Substitutions in a minibinder against a Glutamicibacter DUF4240 protein

The target was a DUF4240 domain-containing protein from Glutamicibacter.

Target sequence: MEQGQFWDIISRSLEVSDGSIERQAAELEDILADLPPVQVASFNARFVSKNLELYSWELWGAAYVLYGGCSDDCFEYLRSWVVGQGQDYFKAVQRDPHTLDNGRLSFAFESDEAEWLSYVGEDAYLRASDGRDLYEDYPQSPSTIAVGEPSGTAWDEETVESLFPDLSPLP

Starting binder sequence: RLSREERRDYLRWKYLRRLLRRLLKYARKLYAKLKEKAKDDPDLKKKVDYFGKAIEKLAKDKEPSEEKLEALRALIAQIEKALA

All structures and binding outcomes here are computed predictions, and none was checked by experiment.

The first mutant, K25Q, was predicted to bind far more weakly than the starting design and could not be placed reliably on the target. K25, in the binder's first helix, had formed salt bridges with target E29 and D123. Glutamine can hydrogen-bond but has no charge, so this acidic spot probably needed the cation.

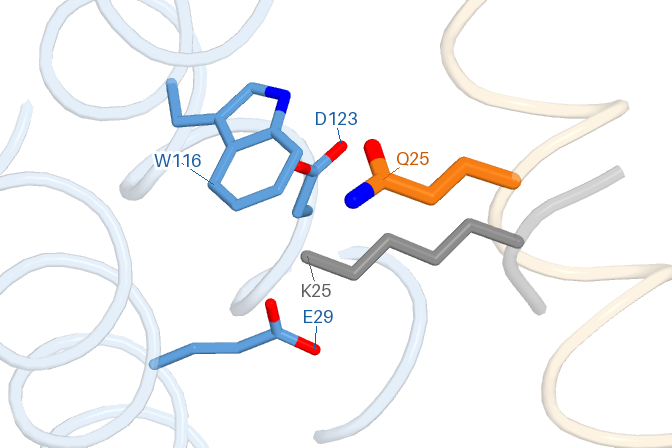
K25Q is shown with target E29, W116 and D123, with the old side chain in gray, the new one in orange and target residues in blue. In every panel, a dashed line is a polar contact in that particular model; the text counts only contacts that most of the models share.

Combining R21K, R22T and A77K gave tighter predicted binding. R21 had lain against target Y119 and paired with D123, whereas K21 paired with target E115 and rested against W116. T22 gave up the arginine's salt bridges to target E122 and D133 and its contact with L126, settling against Y119 instead. K77, in the third helix, stayed clear of the target, as the alanine had. Binder Y10 also gained a hydrogen bond to target D72. The shorter side chains may have let the first helix sit better, though this mutant could not separate their effects. All three substitutions were carried forward.

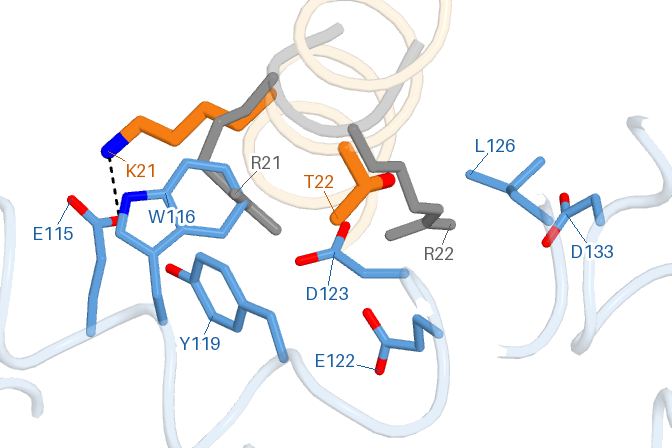
R21K and R22T are shown with target E115, W116, Y119, E122, D123, L126 and D133.

Adding K29W tightened predicted binding further. Binder K29, in the first helix, had formed a salt bridge with target E29 but also pressed against the positively charged target R127. Tryptophan kept the contact with R127. Relief of the repulsion, along with an aromatic face suited to arginine, plausibly outweighed the lost salt bridge. This mutant became the best design so far.

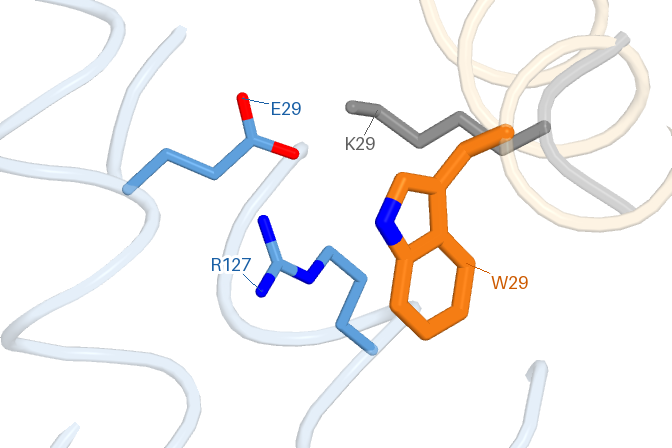
Binder K29W is shown with target E29 and R127.

With K21R, the binder was predicted to bind more weakly than the best design so far. The restored arginine left target E115 and returned to Y119 and D123, while binder T22 shifted from Y119 to target E122 and L126. Binder K25 also lost contact with target W116, and binder R73 its salt bridge to D133. Since the charge was unchanged, side-chain shape seemed to matter, and lysine was retained.

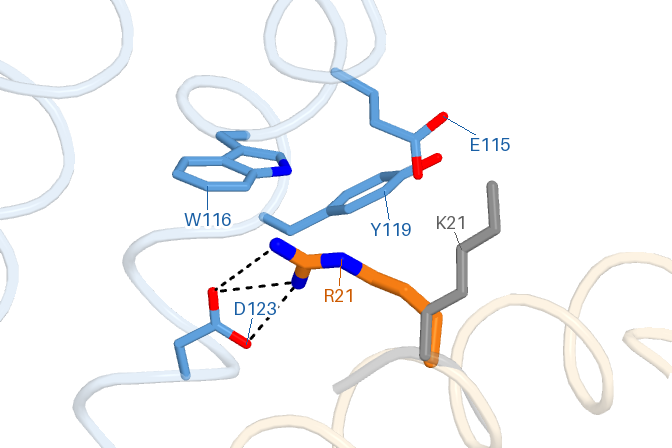
K21R is shown with target E115, W116, Y119 and D123.

The mutant carrying Y10N, K14N and T22Y was expected to bind far more weakly, and no dependable complex emerged. Binder Y10 had hydrogen-bonded to target D72, and K14 had paired with D72 and D73 while lying against I145. Short, neutral asparagines would struggle to replace those contacts, and a tyrosine at 22 might crowd target Y119. Any of these could have been responsible, and none was kept.

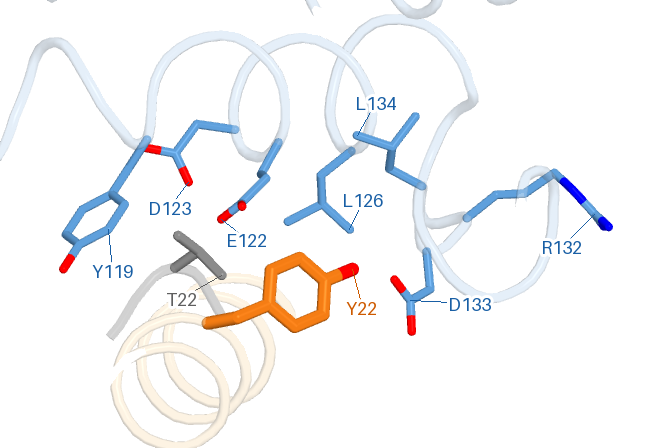
T22Y is shown with surrounding target residues, including Y119, E122, D123 and L126.

K14R, R18N and E80S together also weakened predicted binding sharply. Binder R18, in the first helix, had made salt bridges with target E76 and E122, hydrogen-bonded to T144 and the backbone of S118, and rested against Y119. N18 held on only to Y119. R14 still found acidic partners, target D73 and E76 in place of D72 and D73, while S80 lost only a marginal contact with the target loop at D130 and G131. The loss of R18's network was the likeliest cause, although it was not isolated here.

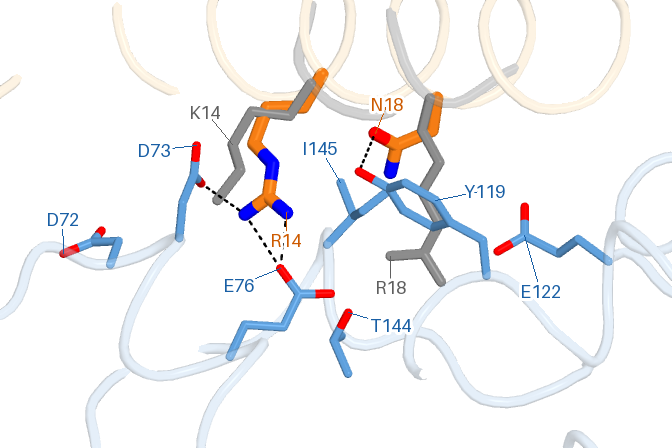
K14R and R18N are shown with target D72, D73, E76, Y119, E122, T144 and I145.

For K21R, K25W and E80A, the prediction was much weaker binding in a different pose. Binder K21 had paired with target E115, and K25 with E29 and D123. Now R21 lay against target Y135, W25 merely grazed Q140 and V147, and A80 had no lasting contact. The result agreed with a need for charge at 25, but the arginine at 21 had already been unfavorable alone.

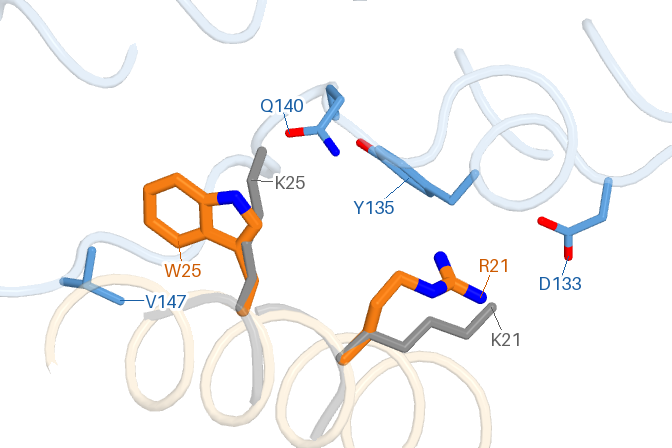
K21R and K25W are shown with target D133, Y135, Q140 and V147, with the old binder laid onto the new pose.

A mutant with R18Q, L19Y and K21E was predicted to bind far more weakly and likewise moved to another pose. Q18 only brushed target E29, and E21 had no stable partner. Y19 lost the leucine's faint contact with target D133. Removing one positive charge and reversing another probably left the helix poorly matched to target E76, E115 and E122.

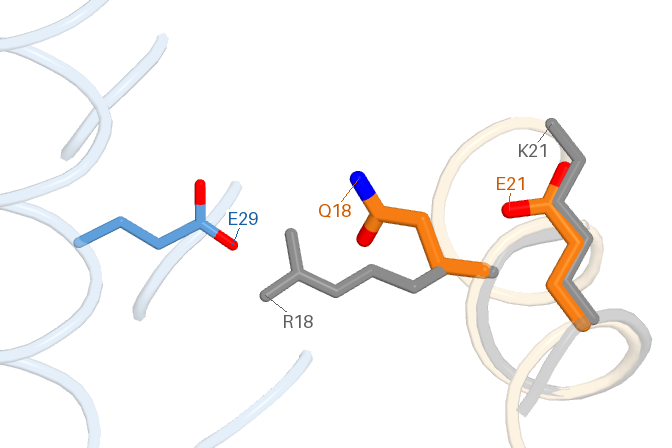
R18Q and K21E are shown with target E29, with the old binder laid onto the new pose.

Y10F, L23D and E80Q left predicted binding about the same as in the best design so far. Without a hydroxyl, F10 lost the hydrogen bond to target D72, and D23 kept only a trace of the leucine's contact with target L126. Q80, in the third helix, gained a hydrogen bond to the backbone of target D130. Either these contacts mattered little or the gains offset the losses. The substitutions were not carried forward.

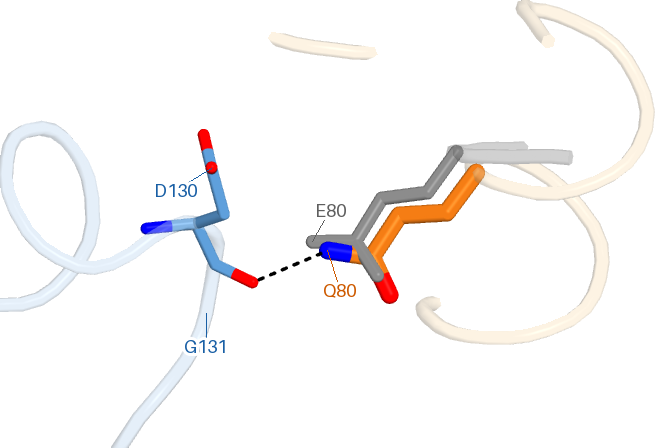
E80Q is shown with target D130 and G131.

E67A made no appreciable difference to predicted binding. Neither glutamate nor alanine at this position in the binder's third helix made lasting contact with the target, which fitted the outcome. E67 stayed.

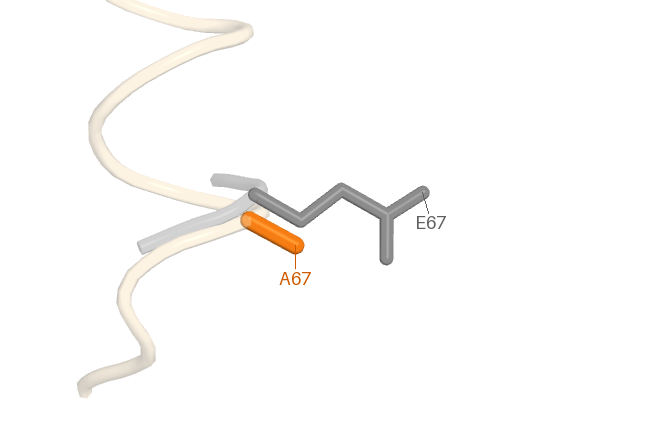
E67A is shown with no target residue close enough to be drawn.

Predicted binding was much weaker with R7F, R18E and E80P. E18 lay against target Y119 and I145, but put a negative charge beside E76 and E122, the arginine's former partners. F7 and P80 lost only glancing contacts, though proline could also have disturbed the third helix, where binder R73 lost its salt bridges to target D133 and E136. Repulsion at 18 was a likely contributor.

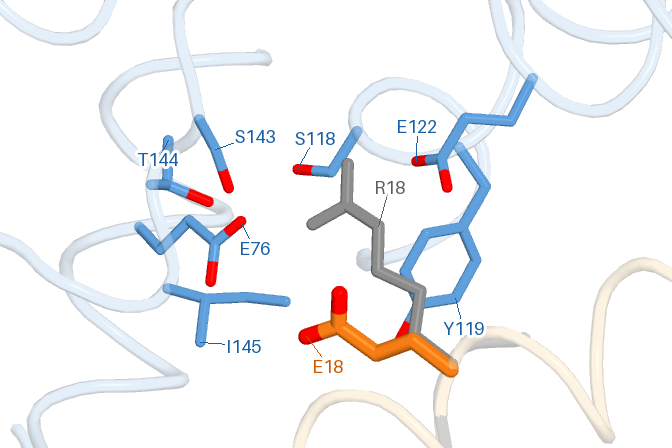
R18E is shown with nearby target residues, including E76, S118, Y119, E122 and I145.

The L23H mutant was predicted to bind about as tightly as the best design so far. Histidine rested against target L126 as leucine had, while binder K21 gained contact with target Y119 and binder R73 lost its salt bridge to D133. Position 23 therefore seemed tolerant of a polar ring, but L23 was retained.

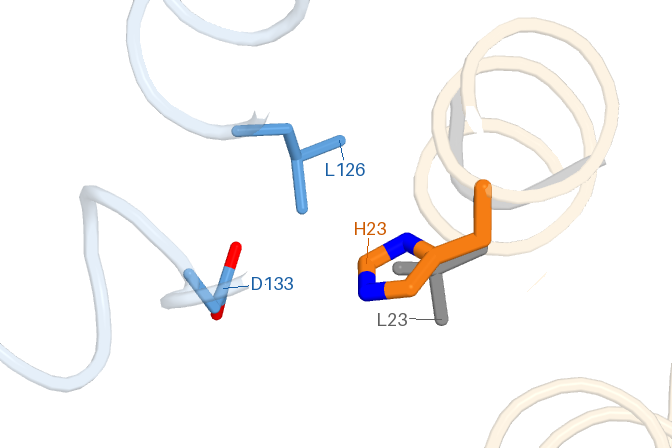
L23H is shown with target L126 and D133.

K14V, R18E and K25L were together predicted to weaken binding greatly, leaving no reliable placement. The original side chains had paired with target D72 and D73, E76 and E122, and E29 and D123, respectively. Hydrophobic residues and a glutamate could supply none of those salt bridges, which probably left much of the acidic surface unmatched.

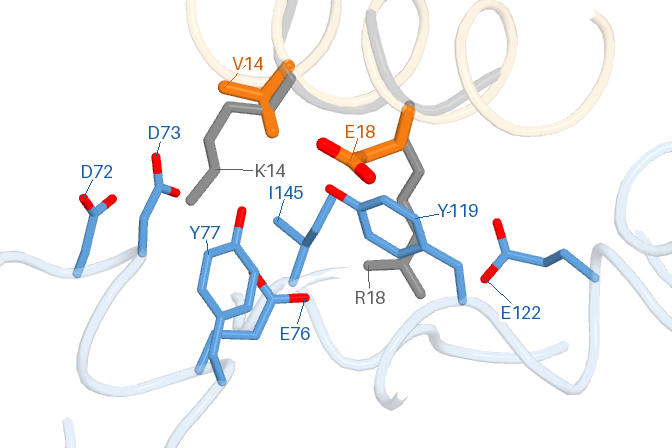
K14V and R18E are shown with target residues including D72, D73, E76 and E122, with the mutant laid onto the earlier design's pose.

With Y10F, R18F and L23F, modelled binding was again far weaker and the pose uncertain. F10 had appeared earlier in a mutant with little net change, and position 23 had accepted other side chains, although phenylalanine might fit less well beside target L126. Suspicion fell mainly on F18, whose ring could not replace the arginine's salt bridges and hydrogen bonds.

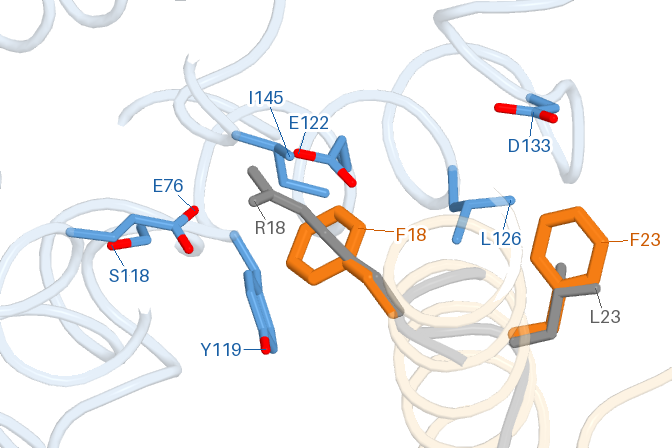
R18F and L23F are shown with target residues including E76, Y119, E122 and L126.

R18S alone was predicted to bind far more weakly, with no credible complex. Serine has neither the charge nor the length to link target E76, E122, S118 and T144 as the arginine had. Losing R18 was thus enough by itself, which supported the reading of the earlier mutants that replaced it.

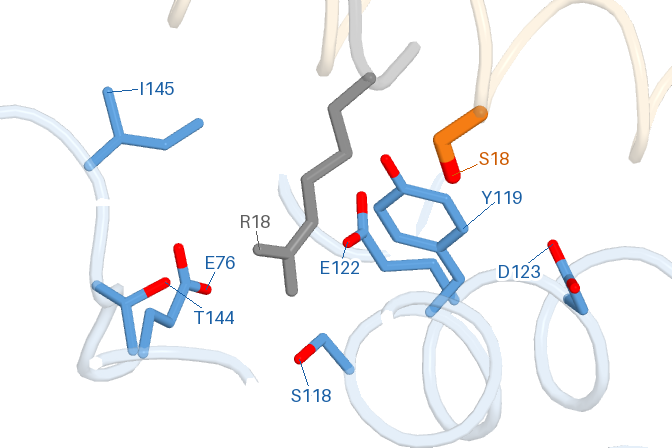
R18S is shown with nearby target residues, including E76, S118, Y119, E122 and T144.

The best design overall carried R21K, R22T, K29W and A77K. It was predicted to bind far more tightly than the starting design, with a confidently modelled interface.

Final binder sequence: RLSREERRDYLRWKYLRRLLKTLLKYARWLYAKLKEKAKDDPDLKKKVDYFGKAIEKLAKDKEPSEEKLEALRALIKQIEKALA

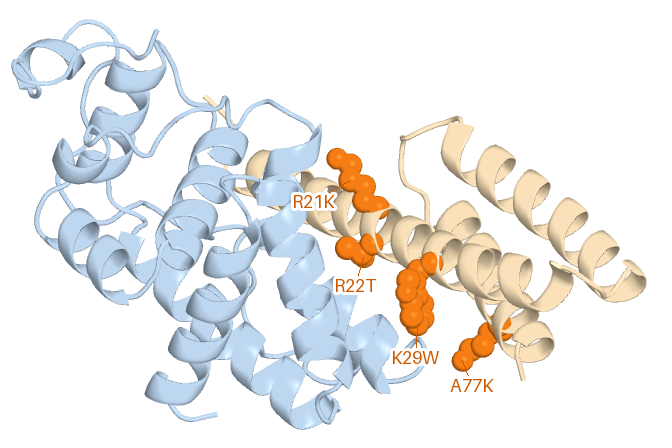
The whole final complex is shown with the target in pale blue, the binder in pale orange and the side chains that differ from the start as orange spheres.

Overall, the predictions favored a binder whose first helix laid long, positively charged side chains along the target's acidic surface. The clearest preferences were for binder R18, between target E76 and E122, and binder K25, beside target E29 and D123. Lysine was preferred to arginine at 21, facing target E115, and tryptophan to lysine at 29, against target R127. Binder K14 beside target D72 and D73 and the small T22 against Y119 belonged to the favored arrangement, though neither was tested alone. Binder Y15 and R73 near target D133, and Y26 against L126, R127 and G131, also contributed contacts but were never varied. Binder positions 23 and 67 appeared more forgiving. The predictions argued against neutral or acidic residues at 18, removing the charge at 25, and placing a positive charge against target R127.